# A nanobody interface on a RelE/ParE family toxin

A tryptophan near the end of the C-terminal helix is the landmark of this site, which also takes in neighbouring strands and glycine-containing loops. The target is a RelE/ParE family toxin from a type II toxin-antitoxin system of Actinomycetes, and the binder is a 125-residue nanobody. All structures here are computed, and every statement about binding is a prediction from a modelled interface, not a measurement.

Target sequence: MPPQYLSASTGGGSLTSRRWRFYKTRNDKDVVREDLKSLGAGARAAILEAMKRVVRQEHMPYEQESVGNGLFAVRVFFADCTYRLLYSPVGSHDQVLLALHVINKKDRKLPKAAKDLAIERLKDWTVRD

Starting binder: QVQLVESGGGLVQTGGSLRLSCAASGRTDSLFATGWFRQAPGKEREFVSSIYLILNKTFYANSVKGRFTISRDNAKNTVYLQMNSLKAEDTAVYYCAALNFVSKDPSRPEYYSYWGQGTQVTVSS

The two are predicted to dock like this:
Amino acid sequence: MPPQYLSASTGGGSLTSRRWRFYKTRNDKDVVREDLKSLGAGARAAILEAMKRVVRQEHMPYEQESVGNGLFAVRVFFADCTYRLLYSPVGSHDQVLLALHVINKKDRKLPKAAKDLAIERLKDWTVRD
Amino acid sequence: QVQLVESGGGLVQTGGSLRLSCAASGRTDSLFATGWFRQAPGKEREFVSSIYLILNKTFYANSVKGRFTISRDNAKNTVYLQMNSLKAEDTAVYYCAALNFVSKDPSRPEYYSYWGQGTQVTVSS
């Protein structure tokens, strides 16, 4: 059966079905949520608000960046720091944004180690049942 | 929006080889996986192979393991399927497909959002 690619006028999917989930280790440790809790209240609030805008696709262009090959970041500037929450869309029907790693760097560039950790967590997620 | 274009199909004798290409254009940075499906006349579309791009992890249907190899060239946004030791049962239209979210099951065609037009592979005795 050929694919049905003639639904060309369709808008996006259901925005009400998109939501955030946080990566947890195999020992059920919520490492991403703990990192968020360790931030100052202002920075945490700014990141959470940007995450809400991103999941609703109501964000400013600077608040989302592509890291490549399905990895993205929510980017927030707060109190002279750049915060990034690394994530990937996951799922099959009700799309979920999987938060993988939170990083605070004075440097504007995404460090390789932070990207590698997010990739390792994503790999772990794809093989677990 | 992503566009996929397959090439490299054709007629080949049993035991021969072909290399299929799938060139992607558009918002390719959003693609998590690229894969190959095939459909023979009167049969359902079946999974052949896929690659999870950022993970550089490959998957193969049991019927092609050891004979087919999927690979990529990120500089060209192109994924390849090297098909060796071809058999009559490999005769099909081969479709490139792409996935823009992370999935635990690369074999499900309904998960793939983007599809090429297909390229015919015919293996004759």
């Amino acid at each position: 059966m050929p694919p049905q690619y003639l639904s060309a006028s369709t808008g996006g999917g259901s925005l009400t079905s998109r939501r955030w989930r946080f990566y947890k280790t195999r020992n059920d440790k919520d490492v991403v949520r703990e990192d968020l809790k360790s931030l100052g209240a202002g920075a945490r609030a700014a990141i959470l608000e940007a995450m809400k805008r991103v999941v609703r696709q109501e964000h400013m262009p600077y608040e989302q960046e592509s890291v490549g090959n399905g990895l993205f970041a929510v980017r927030v500037f707060f109190a002279d720091c750049t915060y990034r929450l690394l994530y990937s869309p996951v799922g099959s029907h009700d799309q979920v944004l999987l938060a993988l790693h939170v990083i605070n760097k004075k440097d504007r560039k995404l460090p390789k180690a932070a990207k590698d950790l997010a990739i390792e967590r994503l790999k772990d997620w794809t093989v677990r049942d | 929006q992503v566009q996929l274009v397959e090439s490299g199909g054709g007629l080949v004798q049993t035991g021969g080889s072909l290399r299929l290409s799938c060139a992607a254009s558009g918002r390719t940075d959003s693609l998590f996986a690229t894969g190959w499906f095939r459909q023979a006349p009167g049969k359902e579309r079946e999974f052949v192979s896929s690659i999870y791009l950022i993970l550089n992890k490959t998957f193969y249907a049991n019927s092609v393991k050891g004979r087919f190899t999927i690979s990529r060239d990120n500089a060209k946004n192109t994924v390849y399927l090297q098909m060796n030791s071809l058999k009559a049962e490999d005769t099909a239209v081969y479709y490139c497909a792409a996935l823009n979210f992370v999935s635990k099951d690369p074999s499900r065609p309904e998960y793939y959002s983007y599809w090429g037009q297909g390229t015919q592979v015919t293996v004759s005795s």

Numbering is sequential along each chain and follows no antibody scheme.

In the starting binder, Asp29 of CDR1 hydrogen-bonds to target Ser66 and pairs its backbone with target Asn69 and Gly70. In CDR2, Leu53, Ile54 and Leu55 together cover target Asn69, Leu71, Ile119 and Lys123. CDR3 places Phe101, Val102 and Lys104 across the target's Pro89–Ser92 segment and the helix end around Trp125. Each mutant is made from, and compared with, the best design so far, called the baseline.

## CDR3 at the end of the helix

Should the binder carry K104F, its predicted affinity falls sharply. Binder Lys104 lies against target Trp125 and Thr126 and hydrogen-bonds to the backbone of Arg128, whereas the mutant has no reliable modelled pose. Phenylalanine offers a nonpolar surface but no side-chain donor, which suggests that the lysine's flexible reach and polar tip matter.

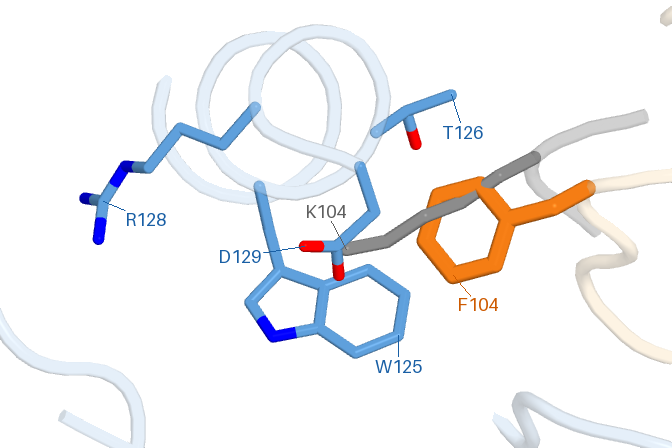
K104F near target Trp125, Thr126 and Arg128, with the old side chain in gray, the new one in orange and target residues in blue. The close-ups each come from a single predicted structure, whose polar contacts are dashed; the text counts only contacts that most of the models share.

Once V102H is introduced, the binder is expected to bind far more loosely. Binder Val102 pairs its backbone with target Pro89 and Gly91 and touches Pro89, Val90, Leu122 and Trp125. Histidine keeps the pairing, loses the Pro89 packing, and adds packing and a hydrogen bond to target Thr126. The new bond apparently cannot pay for a larger, polar ring in mostly nonpolar surroundings.

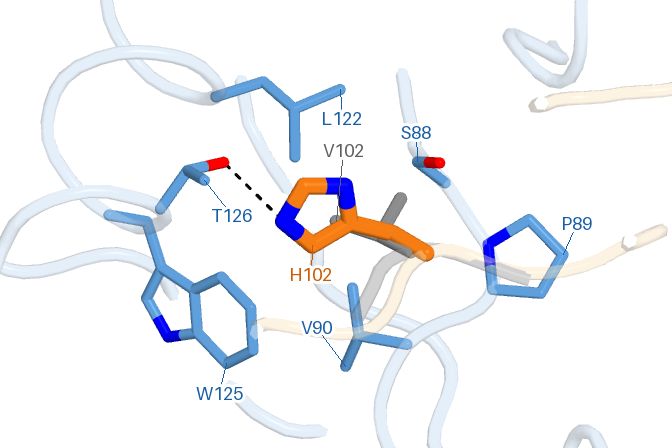
V102H among target Pro89, Val90, Leu122, Trp125 and Thr126.

Computed binding, given F32L+F101E+Y111R, drops steeply. In the baseline, binder Phe101 covers target Pro89, Gly91 and Ser92, binder Tyr111 meets the same serine, and binder Phe32 only grazes the target. The mutant cannot be placed with confidence. Exchanging aromatic contacts for charges is a plausible cause, but no substitution is isolated.

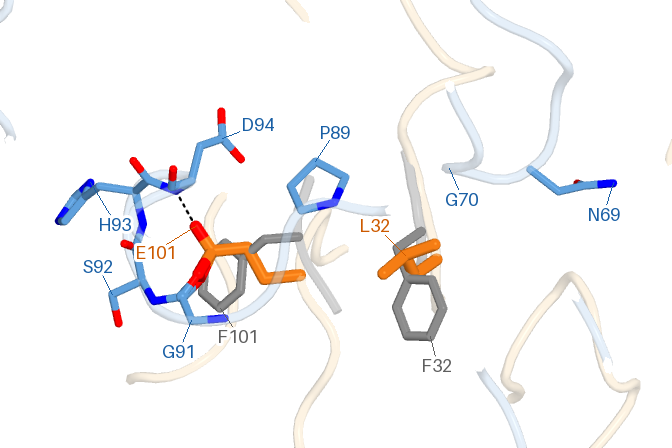
F101E and F32L with target Asn69, Gly70, Pro89 and Gly91–Asp94.

Should the binder carry L55W+F101W+K104Y, its affinity is predicted to be much lower. No dependable pose remains to show what becomes of the contacts with target Lys123, the Pro89–Ser92 segment and the helix end. Losing binder Lys104 may be enough, as in K104F, so the tryptophans cannot be judged separately.

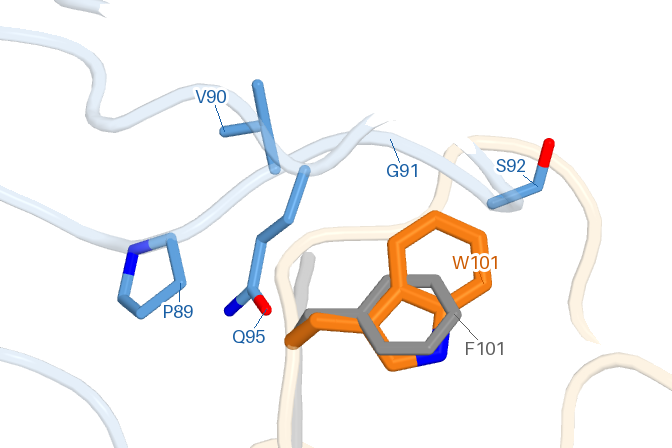
F101W, laid onto the baseline pose, beside target Pro89–Ser92.

## CDR2 and CDR3 along the helix face

With L55F+L99K+F101Y in place, the binder is expected to bind about as before. Binder Phe55 extends the leucine's contact with target Lys123 to Ile119, Leu122 and Thr126, and binder Tyr101 adds target Val90. Binder position 99 makes no persistent contact as either residue. The broader packing brings no net advantage, and the substitutions are not kept.

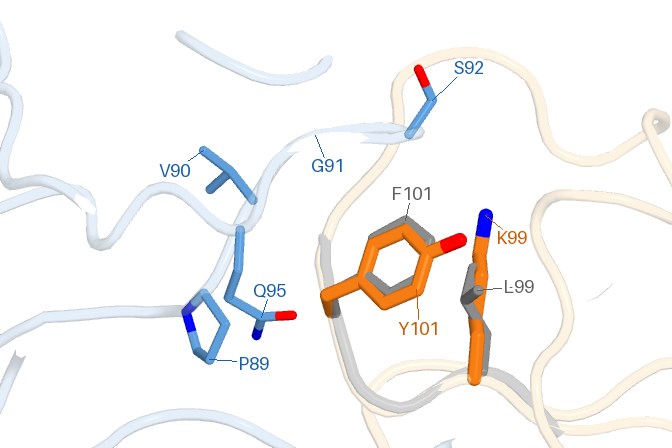
F101Y and L99K with target Pro89–Ser92 and Gln95.

Predicted binding, given L55V, drops a long way. Valine keeps the contact with target Lys123 and adds Leu122, while binder Tyr52 and Lys57 reach target Thr126 and Val127, respectively. These contacts do not explain the loss. One possibility is that a β-branched residue suits the CDR2 backbone poorly.

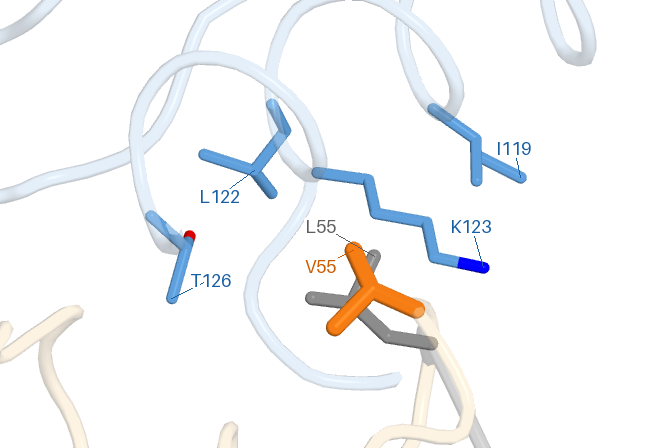
L55V facing target Ile119, Leu122, Lys123 and Thr126.

Should the binder carry V102M, its modelled affinity falls greatly. Like histidine, methionine preserves the backbone pairing and trades packing on target Pro89 for Thr126. Because methionine is nonpolar, size now looks a likelier shared problem than polarity.

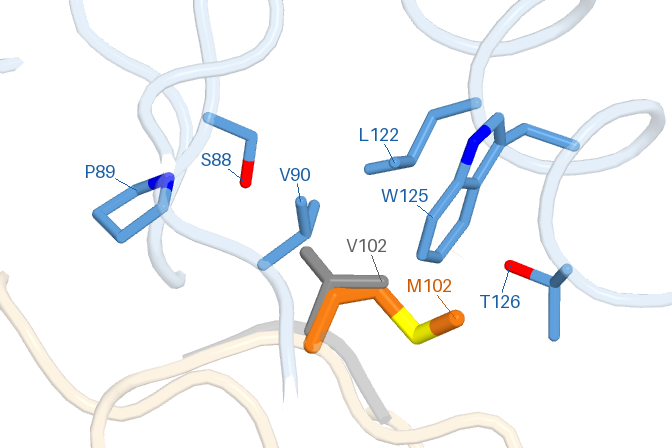
V102M among target Pro89, Val90, Leu122, Trp125 and Thr126.

Once F32H+Y52H+K104Y is introduced, the binder is predicted to hold the target far more weakly. Binder Phe32 and Tyr52 are marginal contacts in the baseline, and the mutant has no trustworthy pose. Loss of the lysine's bond to the target Arg128 backbone is again a candidate, although the histidines may contribute.

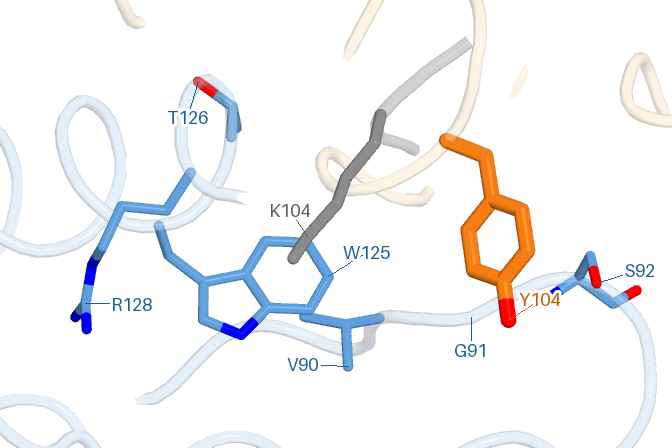
K104Y, laid onto the baseline pose, near target Val90–Ser92, Trp125, Thr126 and Arg128.

Expected binding, given L53S+F101Y+K104L, drops heavily. The mutant removes the leucine that rests on target Asn69, along with binder Lys104, and its placement is uncertain. F101Y is tolerated in an earlier combination, so suspicion falls mainly on the other substitutions.

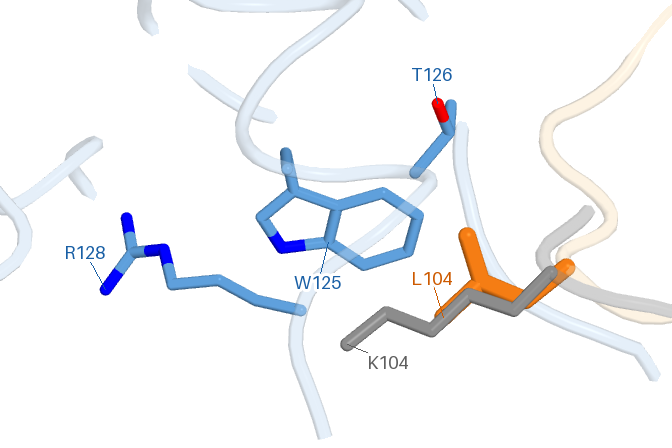
K104L, laid onto the baseline pose, beside target Trp125, Thr126 and Arg128.

## The space beside target Val90 and the CDR1 edge

Should the binder carry V102A, its predicted affinity rises. Alanine retains the backbone bonds to target Pro89 and Gly91 and the packing on Val90, but gives up packing on Pro89, Leu122 and Trp125. Binder Phe32 now reaches target Leu122. A smaller side chain probably lets the paired backbones settle with less crowding. This mutant becomes the baseline.

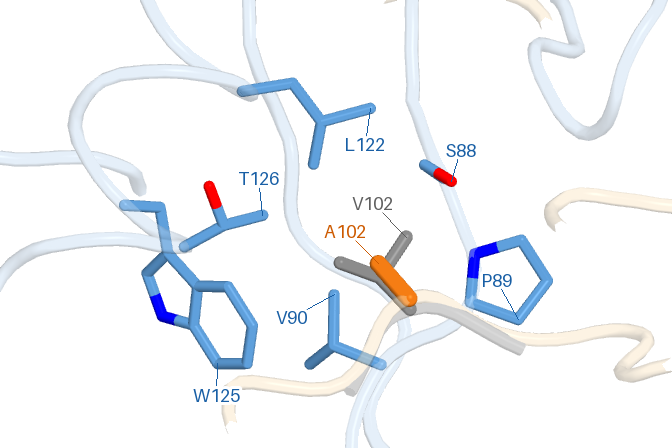
V102A among target Pro89, Val90, Leu122 and Trp125.

Once L31I is added, the binder is expected to bind more tightly. Leucine and isoleucine both merely brush target Asn69 and Gly70, so the contacts leave the gain unexplained, though an effect on CDR1 shape is conceivable. L31I joins V102A in the baseline.

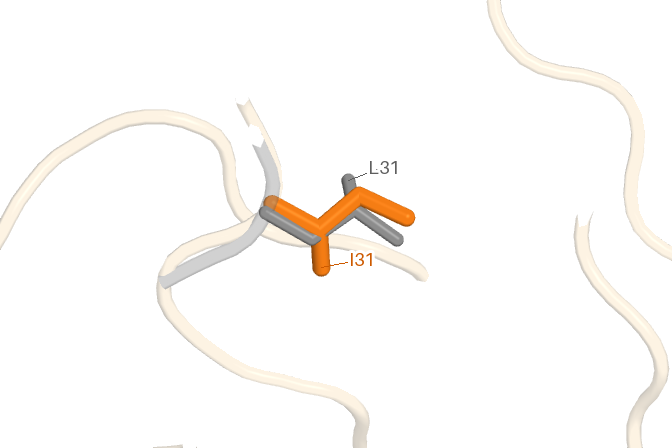
L31I, with no target residue close enough to be drawn.

Modelled binding, given A102R, drops sharply. In this baseline, binder Ala102 sits against target Val90 and Leu122, while the arginine mutant yields no convincing pose. A long, charged side chain is presumably hard to accommodate where even valine seems large.

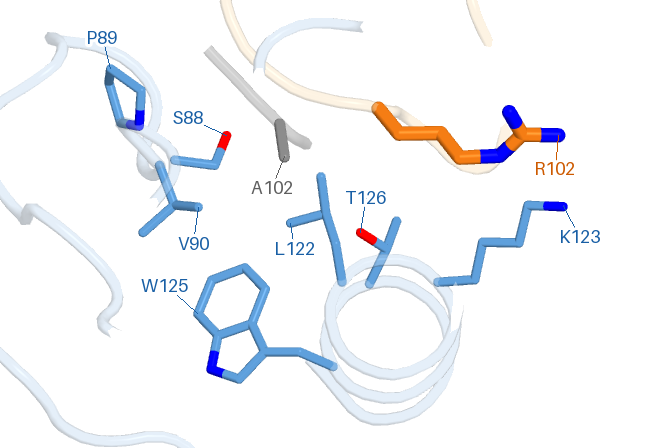
A102R with target Pro89, Val90, Leu122, Lys123 and Trp125.

## The three CDRs across the site

Should the binder carry Y52N+N100R+F101Y, its computed affinity falls far below the baseline's. Beforehand, binder Tyr52 rests on target Thr126, binder Asn100 skims target Pro89 and Asp94, and binder Phe101 spans target Pro89–Asp94. The mutant's pose is unresolved. Removing the ring at 52 or adding a bulky charge at 100 could be responsible, but the effects cannot be separated.

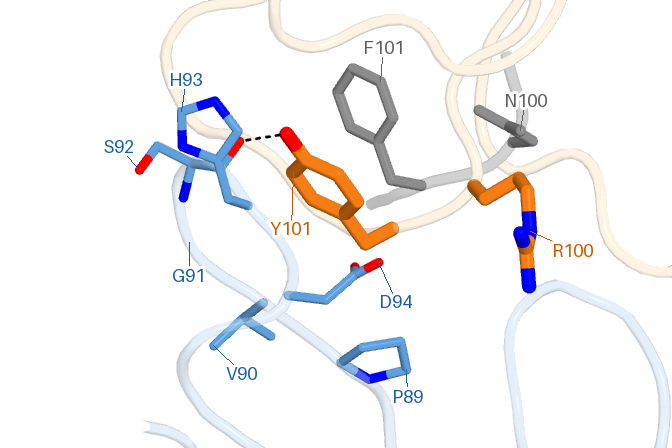
F101Y and N100R beside target Pro89–Asp94.

With L55P in place, the binder is predicted to bind much more loosely. Binder Leu55 leans on target Lys123, and no reliable pose emerges with proline. Proline restricts the backbone and lacks an amide hydrogen, so, as with valine, a disturbed CDR2 conformation is a reasonable inference.

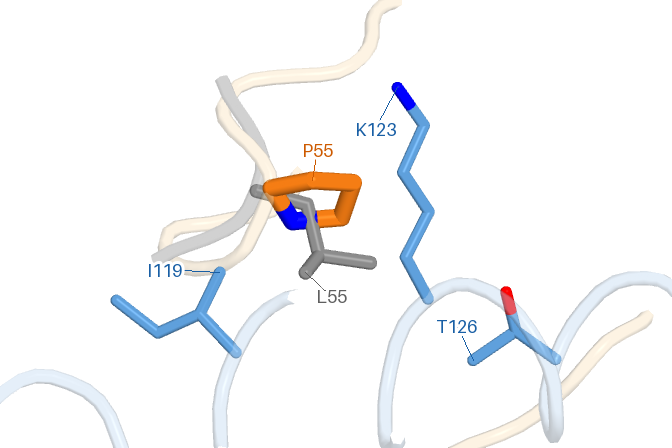
L55P, laid onto the baseline pose, facing target Ile119, Lys123 and Thr126.

Predicted binding, given S30I+K57M+N100T, rises. Binder Ile30 packs against target Phe72, which serine scarcely reaches. Binder Met57 lies against target Lys123, whereas the lysine only grazes target Val127. Binder position 100 stays peripheral. Elsewhere, binder Ile31 gains a backbone hydrogen bond to target Asn69 and binder Leu55 spreads onto target Leu122 and Thr126, while binder Phe32 leaves that leucine. Added nonpolar contact and less positive charge near target Lys123 may both help, but neither is tested alone. All three substitutions enter the baseline.

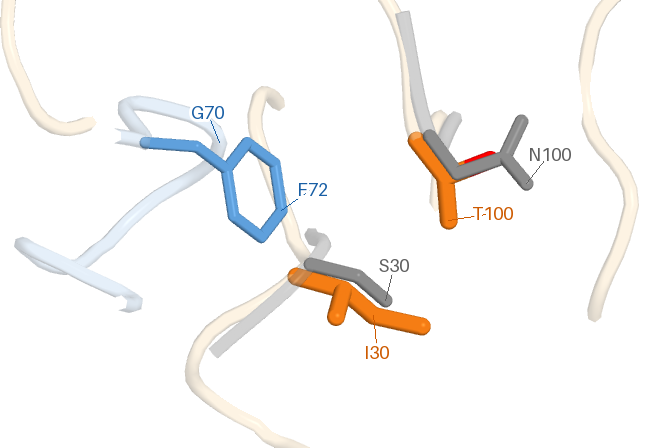
S30I and N100T with target Gly70 and Phe72.

Should the binder carry I30L+F101Y+S103A, its affinity is expected to hold roughly steady. Binder Leu30 still meets target Phe72, binder Tyr101 loses the phenylalanine's contacts with target His93 and Asp94, and binder position 103 remains marginal. The binder also loses the Ile31 hydrogen bond and the packing of Ala102 on target Val90 and of Tyr111 on target Ser92. These losses appear minor or compensated, and the baseline is unchanged.

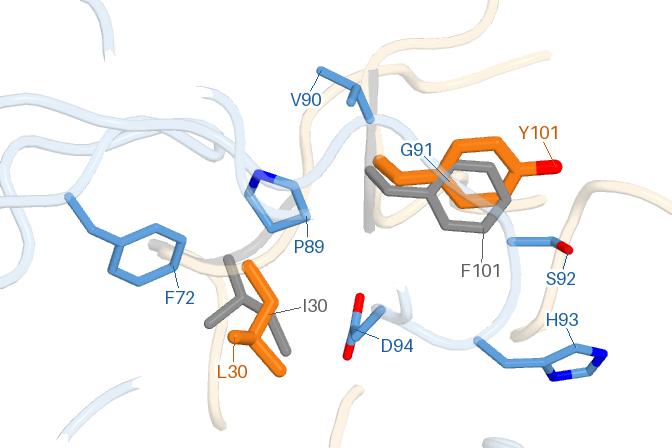
F101Y and I30L with target Phe72 and Pro89–Asp94.

Once A102Y is introduced, the binder is predicted to bind far less tightly. Tyrosine keeps the backbone pairing and the contact with target Leu122, loses Val90, and hydrogen-bonds to the target's Asn69 backbone. Binder Phe32 gains contacts with target Asn69, Gly70 and Phe72, but binder Asp29, Ile30 and Leu55 lose their respective links to target Ser66, Phe72 and Thr126. The ring seems to fit only by displacing neighbouring loops, and alanine is retained.

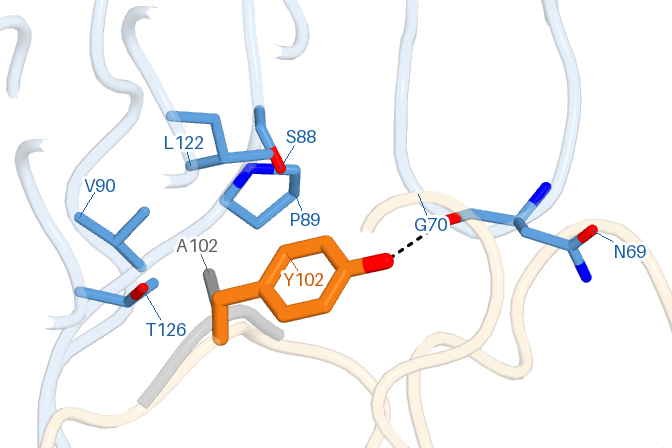
A102Y among target Asn69, Gly70, Pro89, Val90 and Leu122.

## The interface as a whole

The best design carries S30I+L31I+K57M+N100T+V102A. Its interface is modelled with confidence, and it is predicted to bind far better than the starting binder.

Final binder: QVQLVESGGGLVQTGGSLRLSCAASGRTDIIFATGWFRQAPGKEREFVSSIYLILNMTFYANSVKGRFTISRDNAKNTVYLQMNSLKAEDTAVYYCAALTFASKDPSRPEYYSYWGQGTQVTVSS

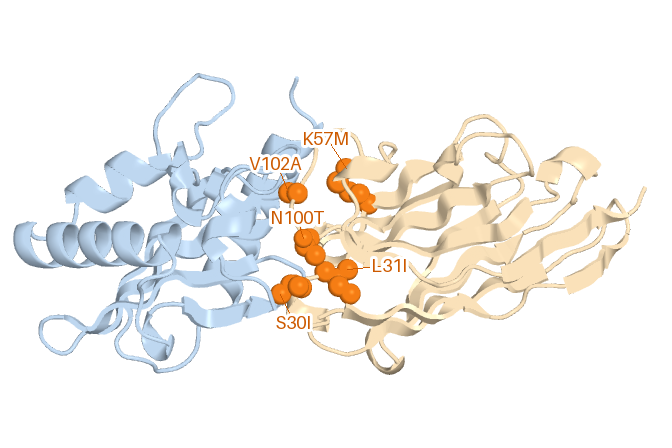
The final complex, with the target in pale blue, the binder in pale orange and side chains that differ from the start as orange spheres.

The predictions favor a CDR3 that pairs its backbone with target Pro89 and Gly91 through a small residue at binder position 102. Alanine outperforms valine, whereas histidine, methionine, arginine and tyrosine all fare much worse. Beside it, an aromatic ring at 101 covers the target's Pro89–Asp94 segment, with phenylalanine retained and tyrosine tolerated in some combinations. Lysine at 104 combines packing on target Trp125 and Thr126 with hydrogen bonds to the backbone at the helix end. Every mutant lacking it does poorly, although only phenylalanine is tested alone.

Around this core, the predictions favor nonpolar binder side chains: isoleucine or leucine at 30 against target Phe72, leucine or perhaps phenylalanine at 55 along the helix, and methionine at 57 against target Lys123. Support for positions 30 and 57 comes only from combined substitutions, while isoleucine at 31 helps on its own. Binder Asp29 and Ile54 keep their contacts around target Asn69 but are never varied. The changes to avoid, by these predictions, are bulk at 102, aromatic or aliphatic replacements at 104, and valine or proline at 55, even where the model shows new contacts.